The target was a DUF5776 domain-containing protein from Lentilactobacillus kisonensis, possibly just one domain of it. Its site was a broad surface of strands and connecting loops, rich in lysines, tyrosines and small hydrophobic residues.

Target sequence: MKKYVVKNRTTAPTFTVVAKAKSANGAARYKLSDGTYITANKKYVANLYWQTKHSKVYAAKKTGLNEYKNTTLSKRNQVRHVKKGQVLHVKKIVKHGSTTRFQLTNGNYISGNKQMTSLIEP

The starting design was a 63-residue minibinder with a helix and three strands: DDEDEPSKEEMKERRRLARKFLKEMRKNGMLDPPDGSPKKGTFEIEPFKNKETIQLLAFPKAD

Structure prediction before any mutation:
């Protein structure tokens, strides 16, 4: 059986999930918002947001990303724009609802979204 | 506006890919019917307090 592998994480398909489940055989599943179930195997799916701190990340999206003065990533809180490929030094990870943020060493916040940040140079 | 939200074109492509991959996942036995499964099985369900978003990384393809 051949395997599909996502080439570019910034454009990878995403799904909204509402529950964890197990199949009759004990295999891990996610319940989608429309009631269908997909695999929850980490080989095939991952949370869109980083769940652990990484001390260094790169801005990965073609249009870059923004730094914010607090964990609310709205336009009024923007403090600067970061171009794709630039390095960001992370102090800690914080939860924000069902998402995460990285607090940078300069005190500003960025999204913990894996479509916006990369662990390797993009 | 948050996180330079995806453009209209980007959202359209993401929806197209999501539909395509749901179809492929169904074909490869990675989905179960919405009505709670075939009559043979049961599922343990742990609802999330908040909806979460997952990203597709890979899956087996039919030949």
């Amino acid at each position: 059986m051949k395997k599909y592998v996502v080439k570019n994480r910034t454009t990878a398909p995403t799904f909204t999930v509402v529950a964890k489940a197990k199949s009759a055989n004990g295999a891990a599943r996610y319940k989608l918002s429309d009631g269908t179930y997909i695999t929850a195997n980490k080989k095939y799916v991952a949370n869109l947001y980083w769940q652990t701190k990484h001390s260094k990340v790169y801005a990965a999206k073609k249009t870059g990303l923004n730094e914010y003065k607090n964990t609310t990533l709205s336009k009024r809180n923007q403090v600067r724009h970061v171009k794709k490929g630039q390095v960001l030094h992370v102090k800690k990870i914080v939860k924000h609802g069902s998402t995460t943020r990285f607090q940078l060493t300069n005190g500003n916040y960025i999204s913990g979204n894996k479509q916006m940040t990369s662990l390797i140079e993009p | 506006d948050d996180e330079d939200e995806p453009s209209k074109e980007e959202m359209k492509e993401r929806r197209r890919l999501a539909r395509k991959f749901l179809k492929e996942m169904r074909k490869n036995g990675m989905l179960d019917p919405p009505d709670g499964s075939p009559k043979k099985g049961t599922f343990e369900i742990e609802p999330f307090k908040n909806k979460e978003t997952i990203q597709l990384l890979a899956f087996p393809k039919a030949d």

All structures and binding effects were predicted from modelled interfaces, not measured. Every replacement was made in the binder and judged against the incumbent, the best design up to then.

## Trial 1: T42P+A58G

Binder T42, in a loop, grazed target K22, S23 and A24, while A58, in the third strand, packed against target K3 and V5. Relative to the starting design, T42P+A58G strengthened the predicted association and became the incumbent. The proline reached target Y37, and the glycine gave up its packing but kept a backbone hydrogen bond to target Y44. Proline may have steadied the loop, though neither replacement was tested alone.

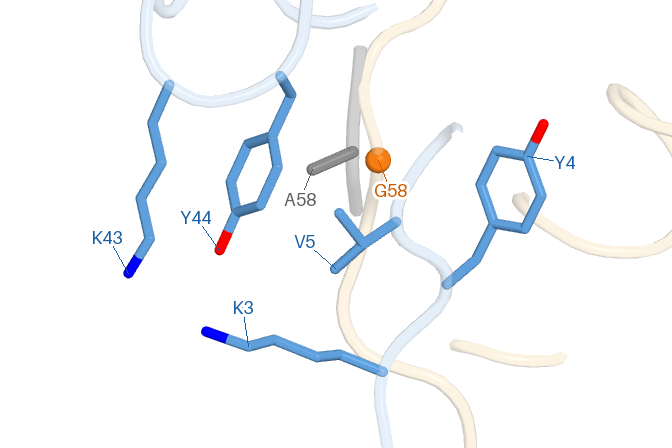
A58G near target K3, V5 and Y44, with the old side chain gray, the new one orange and target residues blue. Each close-up shows one of several predicted models, with close polar atoms joined by dashes; the discussion ignores those that don't recur across predictions.

## Trial 2: E24A+M30E+K51P

Binder E24 had no lasting contact, M30 rested on target Y44, and K51 lay against target T16 and V18. Carrying E24A+M30E+K51P, the binder was impaired in predicted binding. The new glutamate formed a salt bridge with target R29 and a hydrogen bond with T39. The proline, however, lost the lysine's packing, and the binder's helix lost contacts with target Y4 and F15, which may have outweighed those gains.

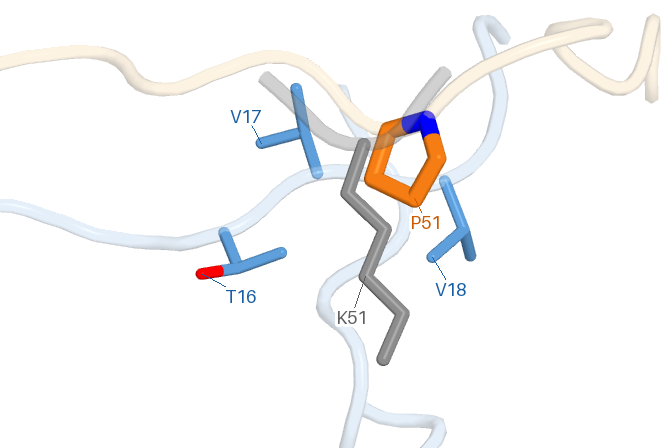
K51P near target T16, V17 and V18.

## Trial 3: F48I+G58S+D63H

Binder F48 covered target V17 through K20 and Y30, G58 bonded through its backbone, and D63 brushed target K2. According to the prediction, F48I+G58S+D63H made the binder worse at holding the target. The serine added packing on target K3 and V5, and the histidine only brushed M1. The isoleucine no longer reached target Y30, suggesting that this patch suited a larger, flat side chain.

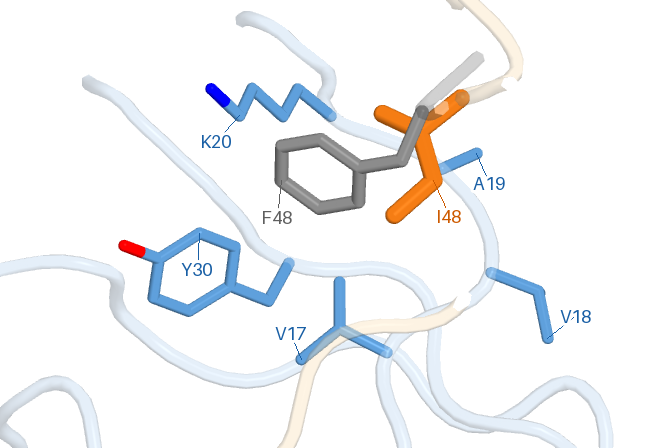
F48I near target V17, V18, K20 and Y30.

## Trial 4: L56F+D63E

Binder L56, in the second strand, sat among target Y4, P13 and F15, while D63 hardly met target K2. When L56F+D63E was examined, predicted binding was greatly diminished. The glutamate found no steady partner, the phenylalanine lost packing on target P13, and binder G58 and K61 lost backbone bonds to the target. The bulky ring may have pushed the neighboring strand out of place.

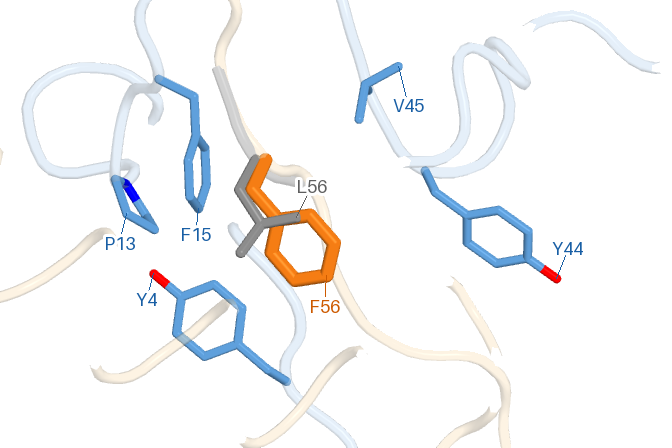
L56F near target Y4, P13 and F15.

## Trial 5: R14A+D32E

Binder R14, on the helix, skimmed target T14, and D32 formed a salt bridge with target R29. Bearing R14A+D32E, the binder was predicted to bind less strongly. The alanine made only glancing contacts, and the glutamate engaged target Y37 instead of R29. The charge was conserved, so aspartate's shorter reach may have been what suited the bridge.

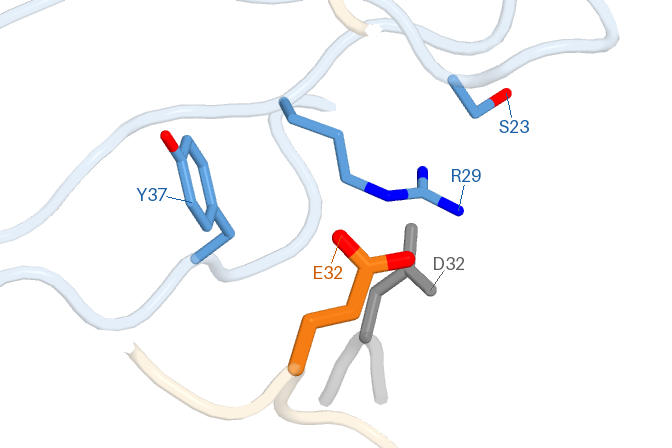
D32E near target S23, R29 and Y37.

## Trial 6: E3Y+L31E+I45V

Binder E3 hydrogen-bonded to target N66 and Y68, L31 packed on target T36 and I38, and I45 lightly met target A19 through A21 and Y37. Introducing E3Y+L31E+I45V left predicted affinity about the same, and the incumbent stayed. Positions 3 and 31 largely disengaged, while the valine behaved like the isoleucine. Binder D4 and E5 picked up contacts, so the acidic tail may have compensated by shifting.

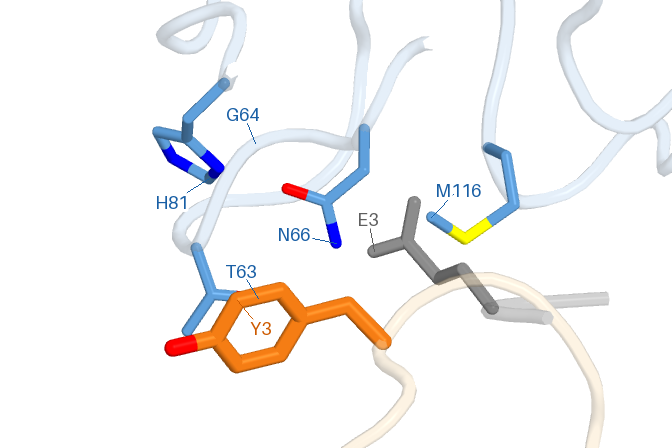
E3Y near target T63, N66 and M116, with the old binder laid onto the new pose.

## Trial 7: Q55D+L57F

Binder Q55 hydrogen-bonded to the backbone of target R9 and packed on A12 and L48, while L57 nestled among target V6, R9 and Y44 through A46. Relative to the incumbent, Q55D+L57F weakened the predicted association. The aspartate gained a salt bridge with target R9 but left A12, and the phenylalanine traded packing on target V6 for K43. An exposed charge pair perhaps repaid little of the disturbed fit.

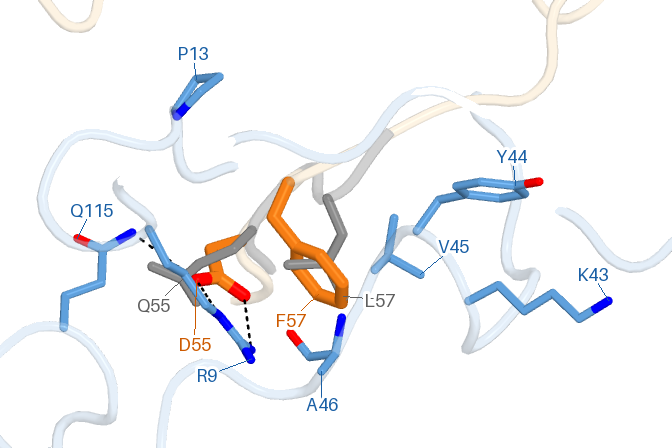
L57F and Q55D near target R9, K43, Y44 and A46.

## Trial 8: P38V+F48A+L56I

Binder P38 had no steady partner, F48 spanned target V17 through K20 and Y30, and L56 touched target Y4, P13 and F15. Carrying P38V+F48A+L56I, the binder was severely impaired in predicted binding. The valine stayed unengaged, the alanine retained only target V18, and the isoleucine exchanged packing on target Y4 and P13 for I38. Losing hydrophobic cover at both places probably contributed.

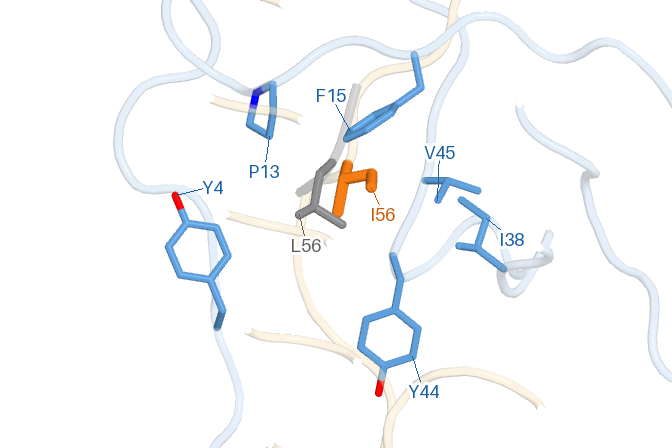
L56I near target Y4, P13, F15 and I38.

## Trial 9: F21L+K51L+Q55H

Binder F21 packed from the helix onto target Y4 and P13, K51 onto target T16 and V18, and Q55 onto target A12 and L48. According to the prediction, F21L+K51L+Q55H made the binder far worse at holding the target. Both leucines kept the old partners, and the histidine added several, including target T14 and K114. Binder T53, L56 and L57 each lost packing, hinting at crowding, but the contacts did not fully explain so large a drop.

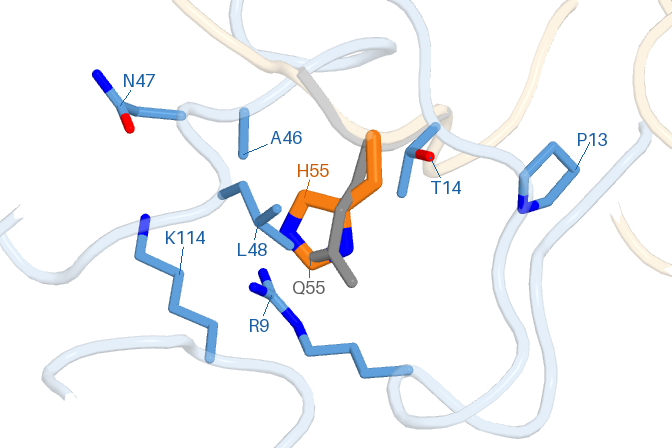
Q55H near target R9, T14, L48 and K114.

## Trial 10: F48N+I54M+L56K

Binder F48 and I54 shared target V17 and Y30, I54 also touched target F15, V45 and A46, and L56 adjoined target Y4, P13 and F15. With F48N+I54M+L56K, predicted binding was sharply diminished. No reliable bound arrangement emerged, so new contacts could not be assigned. Placing an amide and a charge against hydrophobic surfaces was a plausible cause.

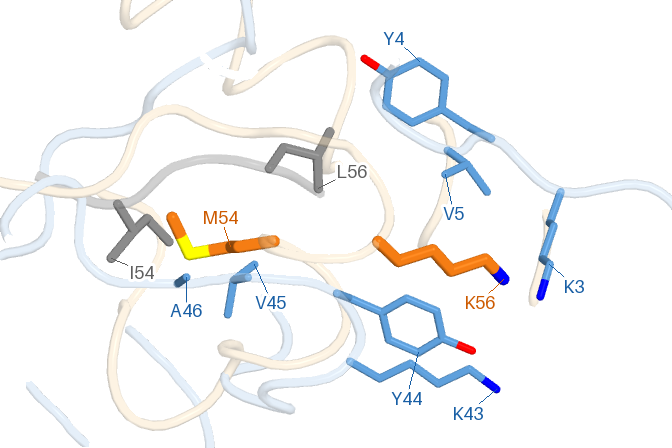
I54M and L56K near target Y4, V45 and A46, with the variant laid onto the earlier design's pose.

## Trial 11: D2E+E3A+F59L

Binder D2 grazed target L73, E3 hydrogen-bonded to target N66 and Y68, and F59 lay on target Y4. Bearing D2E+E3A+F59L, the binder was expected to bind less strongly. The new glutamate bridged to target R101, but the alanine lost the bonds to N66 and Y68. The leucine still touched target Y4, although binder K61 lost its backbone bond to target K2. Either end of the binder could have been responsible.

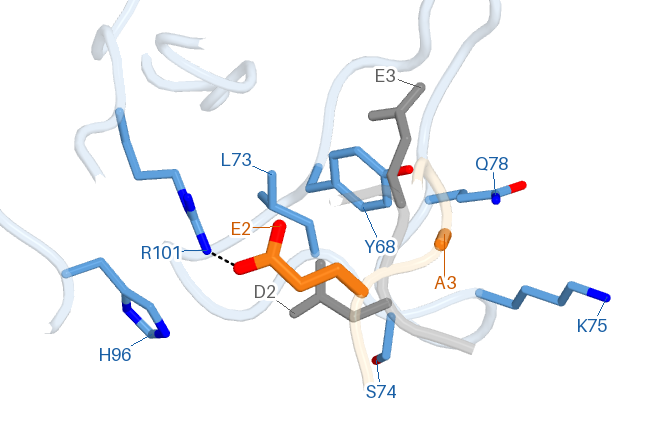
E3A and D2E near target Y68, L73, K75 and R101.

## Trial 12: F43Y+L56M

Binder F43 met target A24 and bonded through its backbone to K22, while L56 packed on target Y4, P13 and F15. Introducing F43Y+L56M lowered predicted affinity. The tyrosine made only faint contact, and the methionine kept target F15 but swapped packing on Y4 and P13 for V45. Leucine's shape seemed to matter beyond its hydrophobicity, though position 56 was never changed alone.

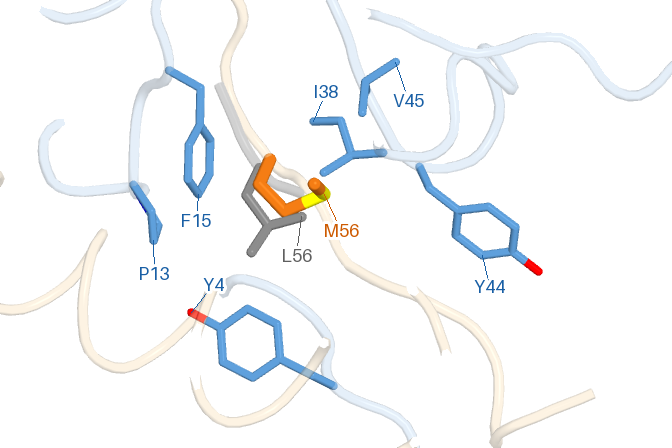
L56M near target Y4, P13, F15 and V45.

## Trial 13: M25Q+T53I+F59L

Binder M25 packed from the helix on target I38, T53 on target T14 and L48, and F59 on target Y4. Relative to the incumbent, M25Q+T53I+F59L greatly weakened the predicted association. The polar glutamine withdrew to the margins of target I38, while the other replacements kept their partners. Lost hydrophobic packing and a missing aromatic ring may have mattered, but the contacts changed little for such a fall.

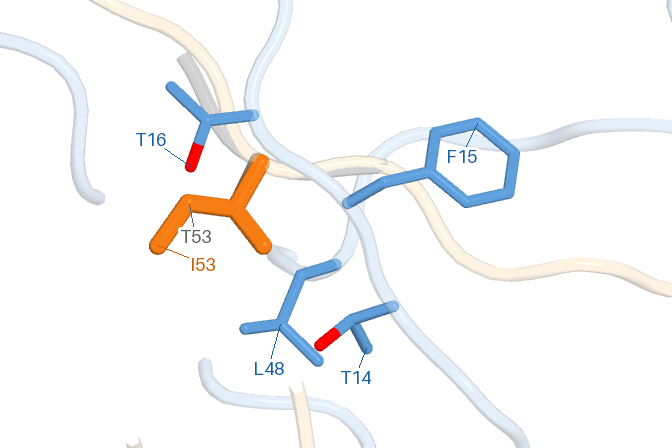
T53I near target T14, F15, T16 and L48.

## Trial 14: D2N+I54V

Binder D2 scarcely touched target L73, and I54 filled the hollow formed by target F15, V17, Y30, V45 and A46. Carrying D2N+I54V, the binder was essentially unchanged in predicted binding, and the incumbent was retained. The asparagine settled on target L73, and the valine kept all of the isoleucine's partners. Both residues branch at the beta carbon, a strand-friendly shape that apparently suited the hollow.

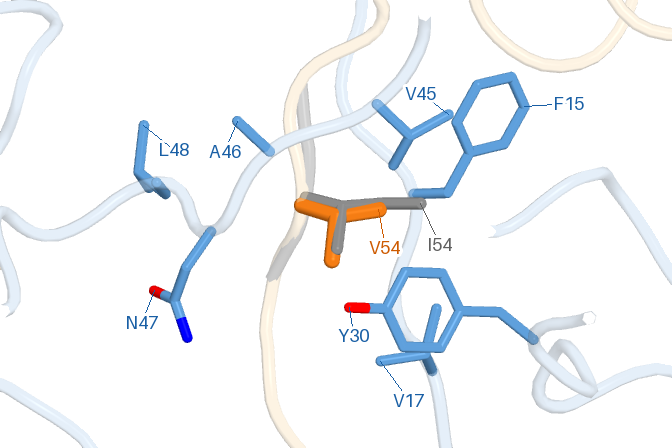
I54V near target F15, V17, Y30, V45 and A46.

## Trial 15: R26Q+I54L

Binder R26 just brushed target T36, and I54 occupied the hollow around target F15, V17 and Y30. According to the prediction, R26Q+I54L made the binder worse at holding the target. The glutamine had no steady contact, and the leucine lost packing on target F15 and A46. Since the smaller valine had been tolerated, branching probably mattered more than volume.

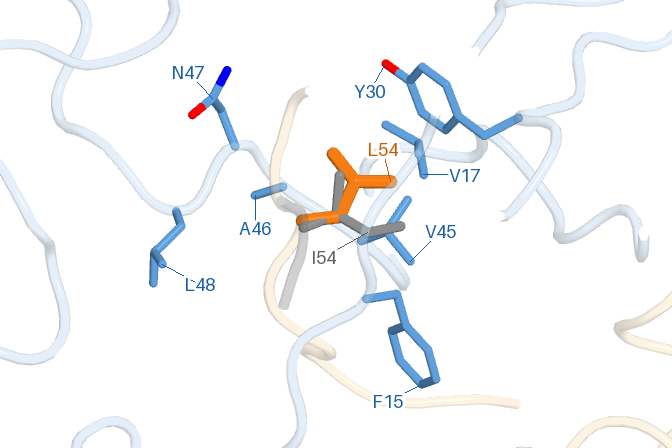
I54L near target F15, V17, Y30, V45 and A46.

## Trial 16: L31H+K51L+P60L

Binder L31 touched target T36 and I38, K51 touched target T16 and V18, and P60 rested on target Y44. When L31H+K51L+P60L was examined, predicted binding was diminished. The histidine added hydrogen bonds to target T36 and Y37, position 51 kept its partners, and position 60 left target Y44 for M1 and K3. Losing the proline's rigidity, or the lysine's charge, may have offset the new bonds.

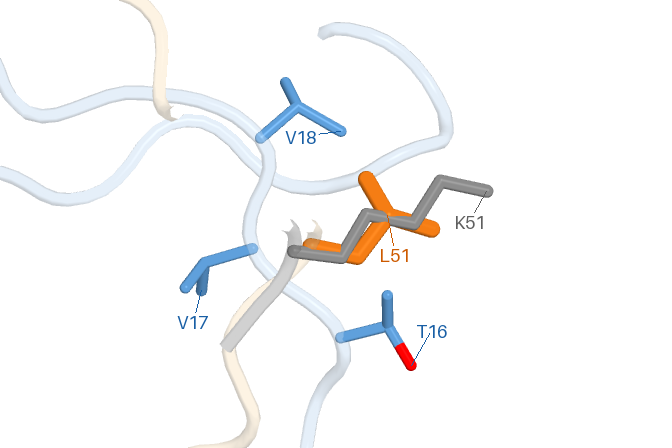
K51L near target T16, V17 and V18.

## Trial 17: M30E+L31Y+I45V

Binder M30 leaned on target Y44, L31 packed on target T36 and I38, and I45 made only light contacts, including target Y37. Bearing M30E+L31Y+I45V, the binder was predicted to bind more strongly and became the incumbent. The glutamate hydrogen-bonded to target T39, the tyrosine bonded to target T36 and packed along T36 through I38, and the valine settled against Y37. Together they probably seated this loop better. M30E and I45V had each appeared in combinations that brought no gain, which pointed toward L31Y without isolating it.

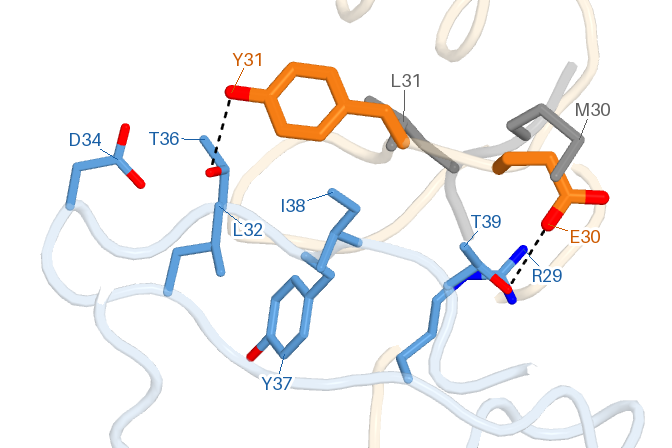
L31Y and M30E near target T36, Y37, I38 and T39.

## Trial 18: E3Y+F48W+Q55Y

Binder E3 hydrogen-bonded to target N66 and Y68, F48 covered target V17 through K20 and Y30, and Q55 packed on target L48. Introducing E3Y+F48W+Q55Y lowered predicted affinity. Position 55 gained partners, including target R9 and K114, but position 3 disengaged. The tryptophan lost packing on target V18 and A19 and the backbone bond to V18, suggesting that it was too large to keep the chains paired there.

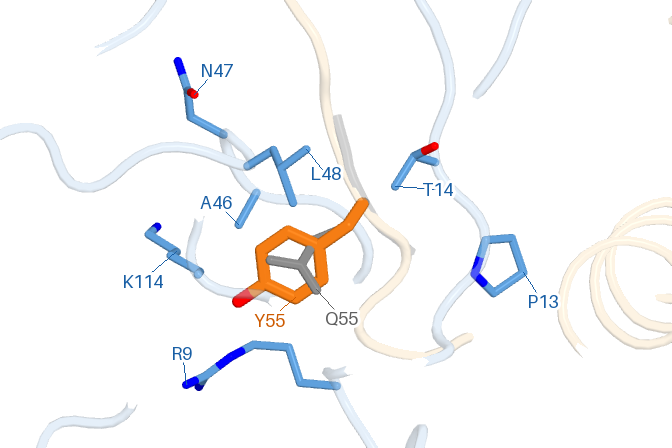
Q55Y near target R9, N47, L48 and K114.

## Trial 19: D4Y+P34L

Binder D4 hydrogen-bonded to target Y49 and S111 and formed a salt bridge with R101, while P34 packed on target G35 and T36. Relative to the incumbent, D4Y+P34L greatly weakened the predicted association. The tyrosine moved to target K61 and M116, the leucine found no steady partner, and binder E10 lost its salt bridge with target K61. Both a polar anchor and a loop-stiffening proline were gone, and either could have been costly.

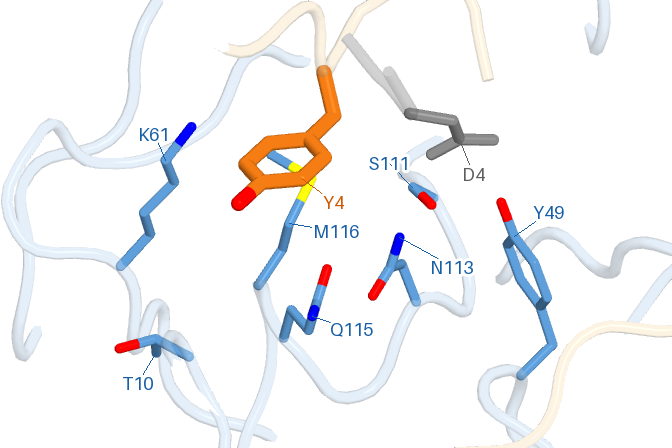
D4Y near target Y49, K61, S111 and M116.

## The resulting design

The overall best came from trial 17 and carried M30E+L31Y+T42P+I45V+A58G. It had a confidently modelled interface and was predicted to bind far better than the starting design.

Final sequence: DDEDEPSKEEMKERRRLARKFLKEMRKNGEYDPPDGSPKKGPFEVEPFKNKETIQLLGFPKAD

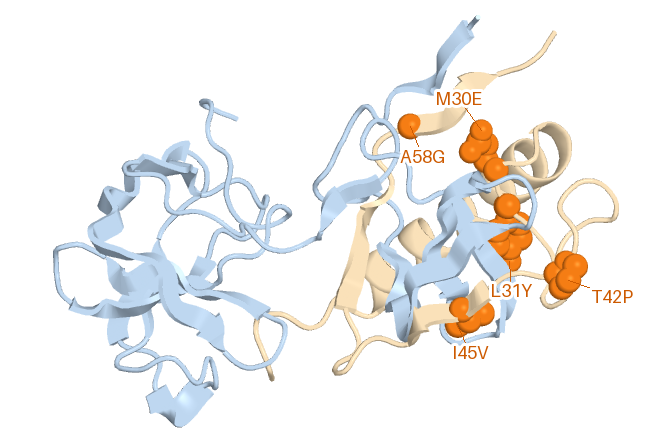
The whole final complex, with the target pale blue, the binder pale orange and side chains that differ from the start as orange spheres.

The predictions favored a binder that paired its backbone with the target's strands, through binder positions 44 to 48 and 52 to 61, using side chains that fitted without disturbing that pairing. Because replacements came in groups, individual preferences remained inferences. They pointed to phenylalanine at 48, over target V17 through K20 and Y30, to isoleucine or valine at 54, in the hollow by target F15, and to leucine at 56, beside target P13. The best design also kept hydrophobic binder F21, M25, L57 and F59 against target P13, I38, Y44 and Y4, respectively.

Around that core, the predictions favored glutamate at 30 and tyrosine at 31 along target T36 through T39, with valine at 45 against target Y37. They also favored aspartates at 32 and 4, facing target R29 and R101, prolines at 34, 42 and 60, and glycine at 58. Designs generally fared worse with a smaller or larger residue at 48, leucine at 54, any substitute tried at 56, polar residues on hydrophobic patches, or rings at 55, even when those rings added contacts.